Side-chain swaps in a nanobody against a Roadblock/LAMTOR2 domain protein

The target was a Roadblock/LAMTOR2 domain-containing protein from Eubacteriales.

Target sequence: MIVSEEMKSVIKLITELDGYKCHGLVNYKKGVSALNEDSNPTDQSNFFPQQCTSIINTLFSSLKNLNGGTPNKLIVESSNMTMLIAIVNDTYFCGIGLEPNIDYQKASLALETLRKAIKLQY

Starting nanobody, numbered sequentially along the chain: QVKLEESGGGSVQAGGSLRLSCAASGHTEDYFIMGWFRQVPGKEREGVARILLDFGLAWYADSVRDRFTISQDNAKNTVYLQMNSLKLEDTAIYYCTLAASSSSTSSRAYLVWGQGTQVTVSS

Backbone model:
Amino acid sequence: MIVSEEMKSVIKLITELDGYKCHGLVNYKKGVSALNEDSNPTDQSNFFPQQCTSIINTLFSSLKNLNGGTPNKLIVESSNMTMLIAIVNDTYFCGIGLEPNIDYQKASLALETLRKAIKLQY
Amino acid sequence: QVKLEESGGGSVQAGGSLRLSCAASGHTEDYFIMGWFRQVPGKEREGVARILLDFGLAWYADSVRDRFTISQDNAKNTVYLQMNSLKLEDTAIYYCTLAASSSSTSSRAYLVWGQGTQVTVSS
């Protein structure tokens, strides 16, 4: 994936969020970080692309079986992390990992802005 | 449908100041980023400043940091670039950009470019 100036600006905002732990852009058809599709793979983000891809594919199947449409957003609150994921399209998702038990309203808005910035090209 | 109208370019001596403005029209869309690129003829366009409209958070290229300030009006459809302490290397065509999308979460996003305004800095 080619990272636009718009994407860079939103990623900077995301890295400055209170409780920020990590972020990721993932090609879930391939199960790899989208940031390194066209660049050196040693610079990949650590948003666990294979694990998140498996979860997302399971959600697609489960919602299909329930006539629930396609997944759009996923929020996971665990004892040590809050994870926000937004589906961009049939190929990509983006996400933010945060410290647990914080107000993530600002992070949710930033993630939606990043999803829009990715849609400028993809 | 969305159009950008740029103004404020012109000629100024080094050390001087200029203020660019860019107004977006076409009001059924969600504007989420506005900003400025510049281009010297024969070189690639480079980002100058961007503002994330929902946050008011600004990004600046290192070459203009602390000299340029981007700001927005209350309606978030006009942005300004205050350019202080101008240098010869700031001479370029300055293009306003706008990232917009429909209000739907599945909708496509698009980028609009202004027609450009010349800024010329002389010694």

All structures here were computed, and the effects on binding were predicted from them rather than measured.

The first variant combined T105S and A109S in the nanobody's CDR3, and by the model it was far less likely to bind than the starting design. T105 had made a backbone hydrogen bond to target K119, while A109 had rested against target K119 and L120. The variant could not be placed reliably on the target, so there were no new contacts to read, and neither swap could be blamed separately. The starting design remained the current lead.

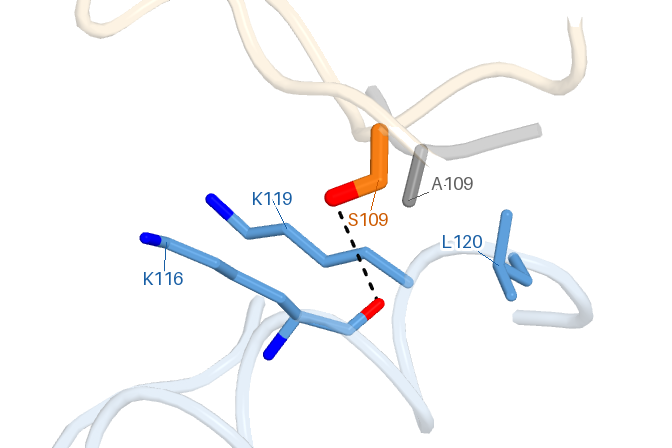
A109S beside target K116, K119 and L120, with the old side chain in gray, the new one in orange and target residues in blue. Dashes in these pictures mark polar contacts in a single prediction; some don't hold up in repeat predictions, and the text doesn't count them.

Pairing T105S with L111R, also in CDR3, made binding much less likely in the model. L111 had only grazed target E6 and L120. An arginine near a glutamate might have formed a salt bridge, but no dependable pose emerged to show one. The cause could have been the long, charged side chain at 111, the methyl group lost at 105, or both.

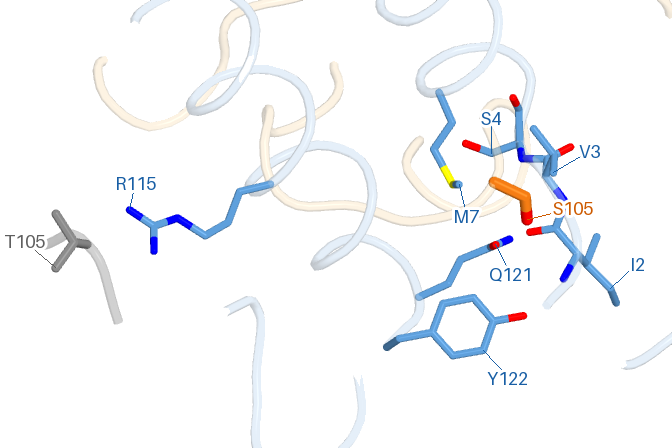
T105S overlaid on the earlier pose, with target residues including M7, R115, Q121 and Y122.

A109S was then tried alone, and the model rated it far less likely to bind. The alanine's packing against target K119 and L120 gave way to an uncertain binding position, so this swap was enough to unsettle the starting design. A hydroxyl is costly to bury unless it finds a hydrogen-bond partner, and perhaps this version of the loop did not bring it to one.

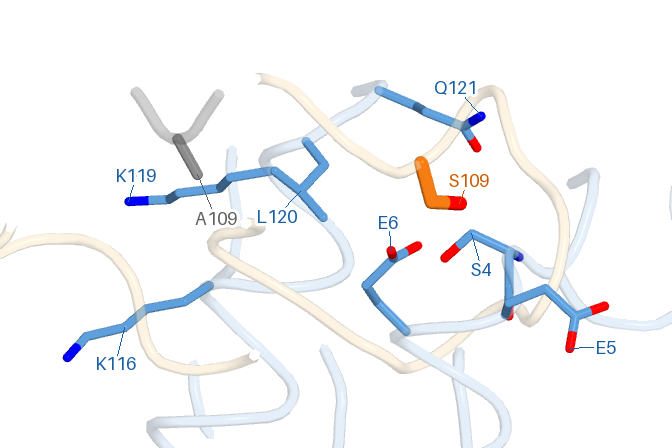
A109S overlaid on the earlier pose, with target residues including E6, K116, K119 and L120.

In CDR1, I33R left the nanobody much less likely to bind, according to the model. I33 had packed against target E6, and the arginine variant had no trustworthy pose. Although the charges were complementary, the site may have suited a compact hydrophobic group lying along the glutamate's carbon chain better than a long, charged one.

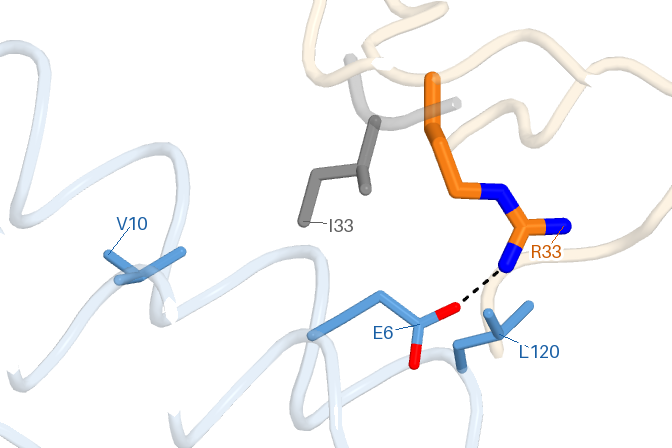
I33R with target E6, V10 and L120.

With S107G in CDR3, the model found the nanobody more likely to bind. Serine and glycine both made only glancing contact with target K119, so the contacts did not explain the gain. Glycine allows backbone angles that other residues disfavor, which may have let the loop settle more comfortably. This variant became the current lead, and S107G was carried forward.

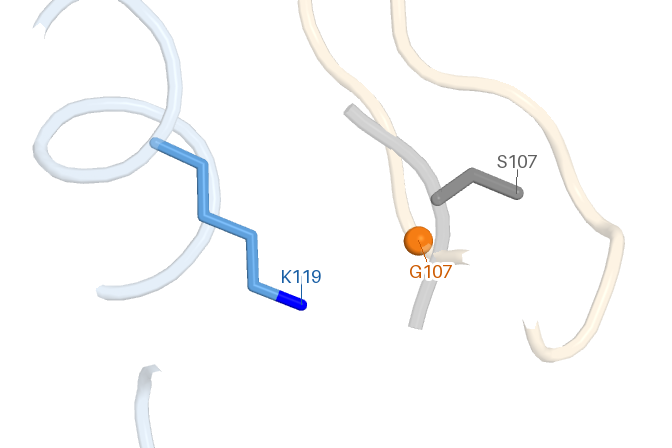
S107G next to target K119.

Next came F32V in CDR1, which was far less likely to bind than the current lead, by the model. The phenylalanine had lain across target K116, A117 and L120, a helical patch where the lysine's carbon chain adds to the nonpolar surface. With valine, the model could not settle on a complex. Valine is hydrophobic too, but was probably too short to cover that patch.

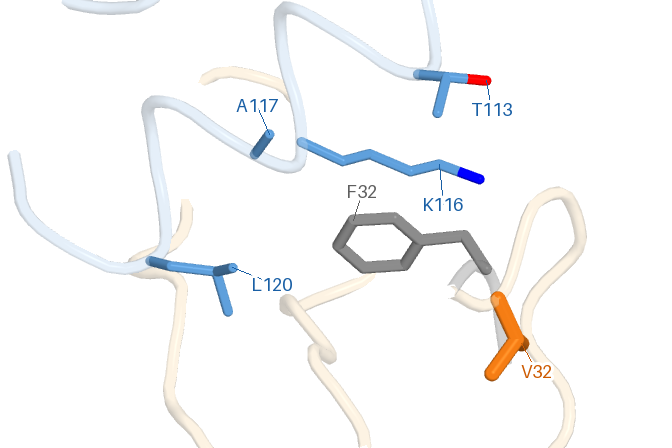
F32V overlaid on the earlier pose, with target T113, K116, A117 and L120.

F32E, at the same position, also came out of the model much less likely to bind. Glutamate could in principle have paired with target K116, but no reliable arrangement was found. A possible charge pair seemed a poor replacement for a ring that also covered target A117 and L120.

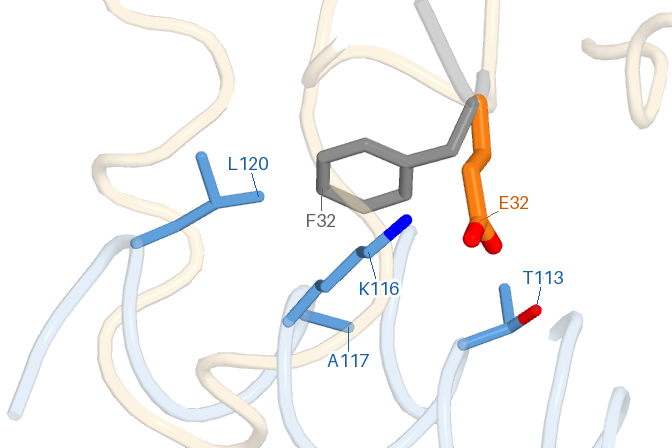
F32E overlaid on the earlier pose, with target T113, K116, A117 and L120.

A109S was tried again, now on top of S107G, and the model judged it more likely to bind. S109 kept the alanine's packing against target K119 and L120, added a hydrogen bond to the backbone of target K116, and bonded backbone to backbone with K119. Its neighbor R108 gained hydrogen bonds to the target backbone at K119 and Q121.

The same swap had been very damaging in the starting design, and the only difference was G107. A plausible reading is that the glycine let the loop bring the serine up to a hydrogen-bond partner. The current lead now carried S107G and A109S.

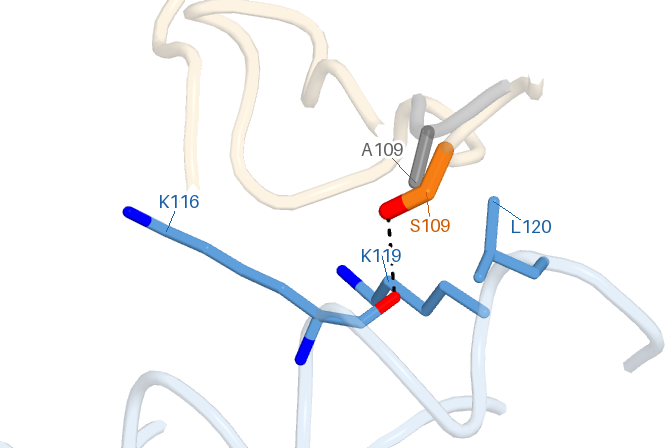
A109S with target K116, K119 and L120.

The CDR2 swap F55E sharply lowered the modelled likelihood of binding. F55 had nestled against target L13, K106, L109 and A110. The glutamate retained only the L109 contact and added a hydrogen bond to target T113. Elsewhere, nanobody F37 and W59 picked up packing against target E5 and S9, respectively, while F32 lost touch with target L120 and R108 lost its bond to target Q121. The new contacts apparently could not make up for removing an aromatic ring from a largely nonpolar patch.

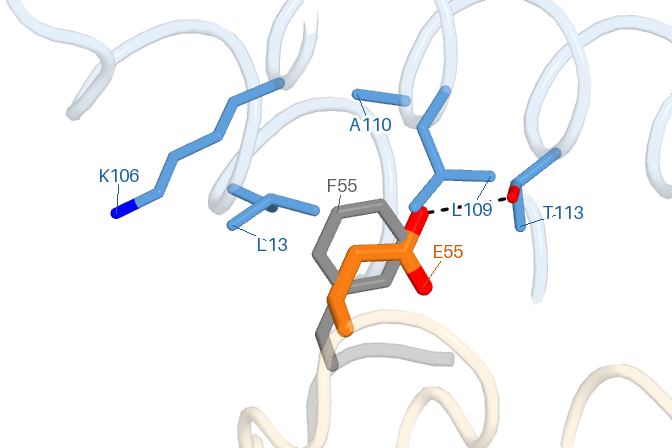
F55E among target L13, K106, L109, A110 and T113.

Back in CDR3, L111T was predicted to be far less likely to bind. The leucine had merely brushed target E6 and L120, yet the threonine variant had no convincing pose. Such light contacts did not account for so large an effect. The leucine may have supported the loop's shape in a way that a short, polar, beta-branched residue could not.

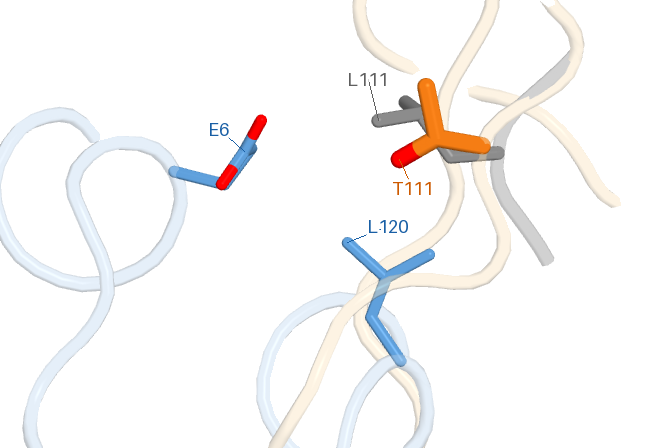
L111T overlaid on the earlier pose, with target E6 and L120.

R108P and Y110V went into CDR3 together, giving a variant the model considered much less likely to bind. R108 had hydrogen-bonded to the target backbone at K119, L120 and Q121 and leaned on target Y122, whereas Y110 had scarcely reached target L120. The variant's position on the target was uncertain. Proline lacks arginine's hydrogen-bond donors and restricts the backbone, making it a natural suspect, but the lost tyrosine could also have mattered.

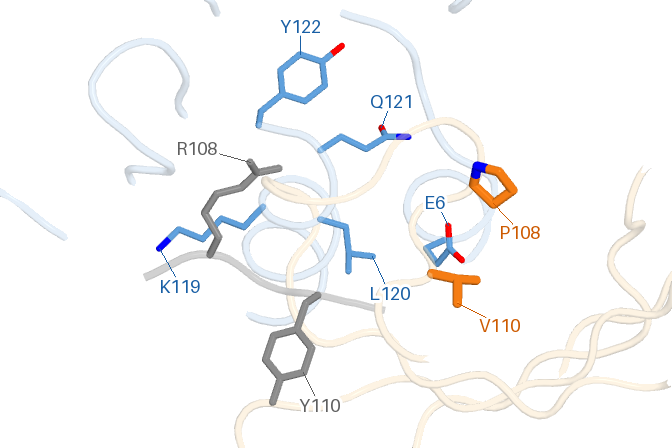
R108P and Y110V overlaid on the earlier pose, with target E6, K119, L120, Q121 and Y122.

S109G made the nanobody less likely to bind, by the model. Glycine preserved the backbone-to-backbone bond with target K119, but gave up the bond to target K116 and the packing against K119 and L120. Nanobody R108 also lost its bond to the K119 backbone. New packing appeared, with F37 against target E5, R108 against target Q121 and L111 against target E6, but it did not offset the losses. This suggested that the small side chain at 109 was doing useful work.

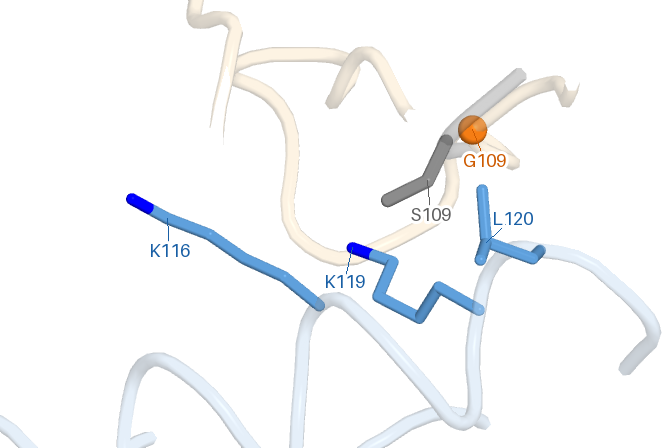
S109G with target K116, K119 and L120.

F32E was repeated with G107 and S109 in place, and the prediction was again that binding was far less likely. In the current lead, the ring touched target T113 as well as K116, A117 and L120, and replacing it left no credible pose. Having serine at 109 evidently had not made the CDR1 ring dispensable.

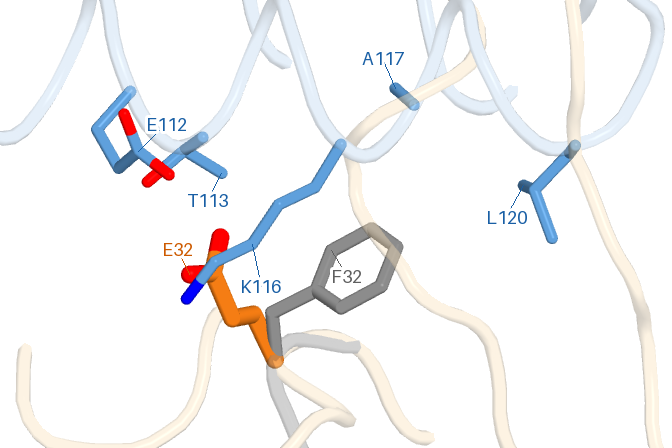
F32E overlaid on the earlier pose, with target E112, T113, K116, A117 and L120.

A variant carrying S109Q and L111H in CDR3 was much less likely to bind in the model's estimate. It replaced both the serine fitted against target K116, K119 and L120 and the leucine at the edge of target E6 and L120, and no dependable complex resulted. Glutamine may have been too long for the serine's place, though its effect could not be separated from the histidine's.

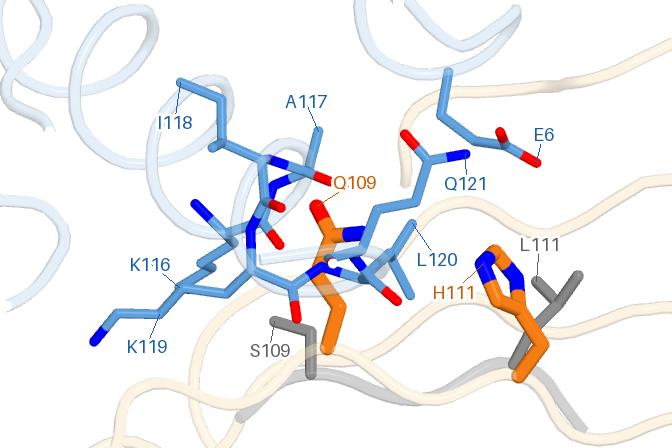
S109Q and L111H overlaid on the earlier pose, with target residues including E6, K116, K119 and L120.

For S109W alone, the model put the chance of binding far below that of the current lead. The serine had sat close enough to the target backbone to hydrogen-bond at K116 and K119, and the tryptophan variant could not be positioned with any certainty. There was probably no room for a bulky indole where the two chains approached so closely.

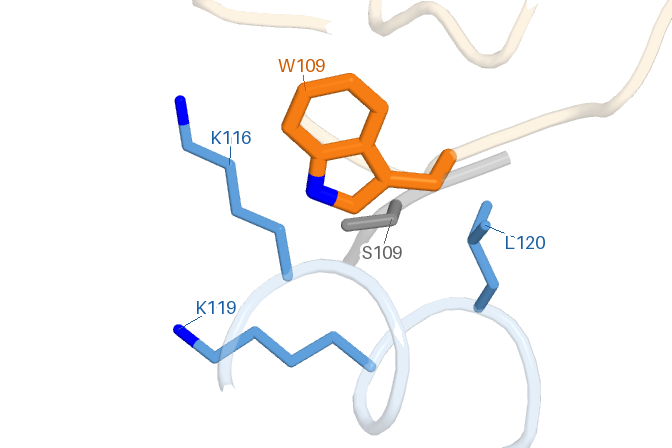
S109W with target K116, K119 and L120.

G56D and L57K were introduced together in CDR2, and the result was more likely to bind, by the model. Position 56 had no consistent target contact as either glycine or aspartate. L57 had packed against target L13, and K57 kept that contact while adding a salt bridge to target E16. Lysine suits such a boundary because its carbon chain can cover a hydrophobic residue while its amine reaches an acid.

The gain came despite losses in CDR3, where R108 no longer bonded to the target backbone at K119 and Q121, and S109 lost its backbone-to-backbone bond with K119. The salt bridge was the most visible explanation, but neither swap was tested alone. Both were carried into the current lead.

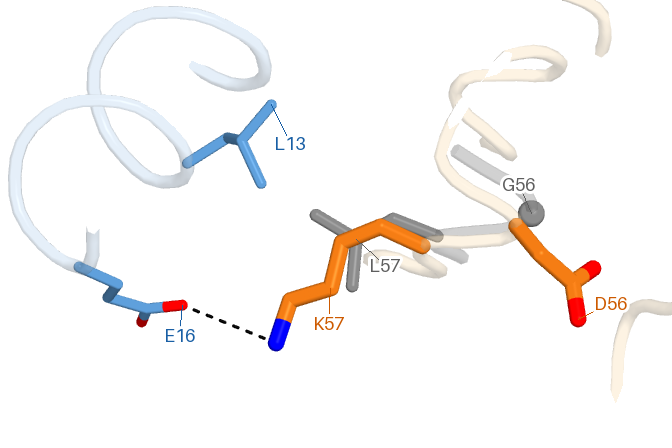
L57K and G56D with target L13 and E16.

L111M in CDR3 left the nanobody about as likely to bind as before, according to the model. Methionine packed against target E6 and L120, which leucine had only skimmed, yet the closer contact brought no clear benefit. The position seemed to tolerate another hydrophobic residue of similar size. The current lead kept its leucine.

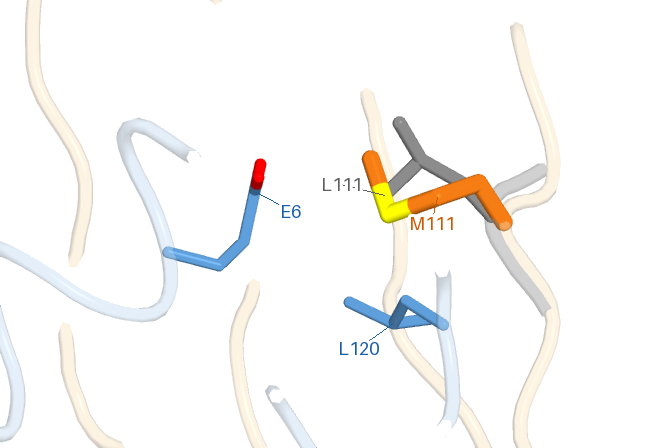
L111M with target E6 and L120.

With F32A in CDR1, modelled binding became far less likely. A methyl group replaced the ring that had spanned target T113, K116, A117 and L120, and the nanobody no longer had a well-defined position. Together with the valine and glutamate results, this pointed to a need for a large nonpolar side chain at 32.

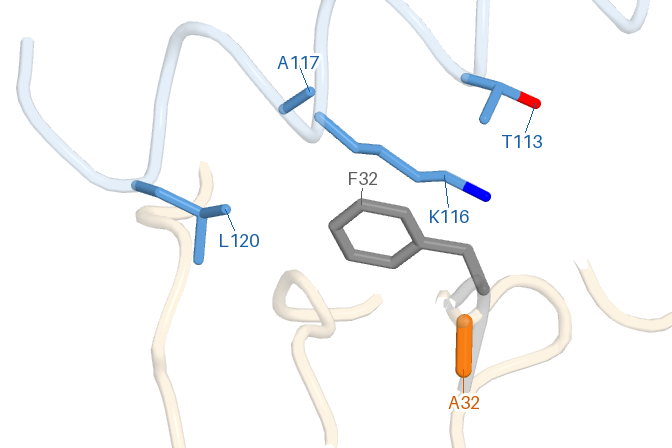
F32A overlaid on the earlier pose, with target T113, K116, A117 and L120.

The best design overall carried G56D, L57K, S107G and A109S. By the model it was far more likely to bind than the starting nanobody, and its interface was predicted with confidence.

Final sequence: QVKLEESGGGSVQAGGSLRLSCAASGHTEDYFIMGWFRQVPGKEREGVARILLDFDKAWYADSVRDRFTISQDNAKNTVYLQMNSLKLEDTAIYYCTLAASSSSTSGRSYLVWGQGTQVTVSS

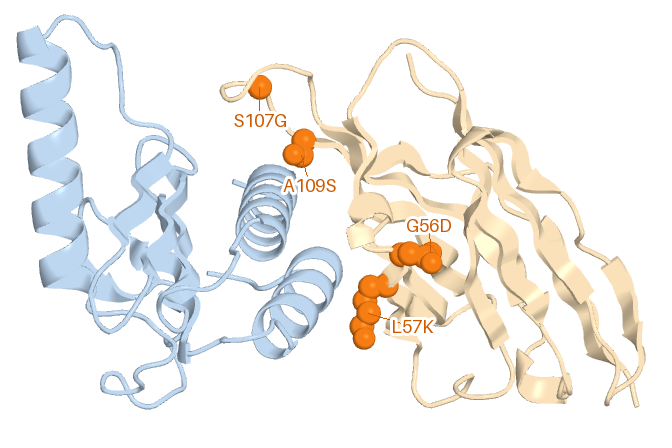
The whole final complex, with the target in pale blue, the nanobody in pale orange and the side chains that differ from the start as orange spheres.

Against this target, the predictions favored an aromatic residue on each of two helical patches: nanobody F32 on target T113, K116, A117 and L120, and nanobody F55 on target L13, K106, L109 and A110. At the rim they favored K57, tested only alongside D56, which covered target L13 and paired with target E16. Nanobody I33 lay against target E6. Nanobody D30 formed a salt bridge with target K116, R50 engaged target E5 and S9, and L52 and A99 added nonpolar packing, although these four were never varied.

In CDR3, the predictions favored small residues close to target K116, K119 and L120: glycine at 107 and serine at 109, with the serine helping only once the glycine was present. Position 111 did best with leucine or methionine. Keeping T105, R108 and Y110 was the cautious choice, since they were changed only in paired swaps that fared badly.

The changes to avoid, by these predictions, were shrinking F32, putting an acid in place of either aromatic anchor, and either removing the side chain at 109 or making it bulky. Polar replacements at 111 and arginine at 33 were also disfavored. A nearby opposite charge on the target was not enough to justify a swap, and the new salt bridge that accompanied a predicted gain came from a residue that also preserved the existing hydrophobic contact.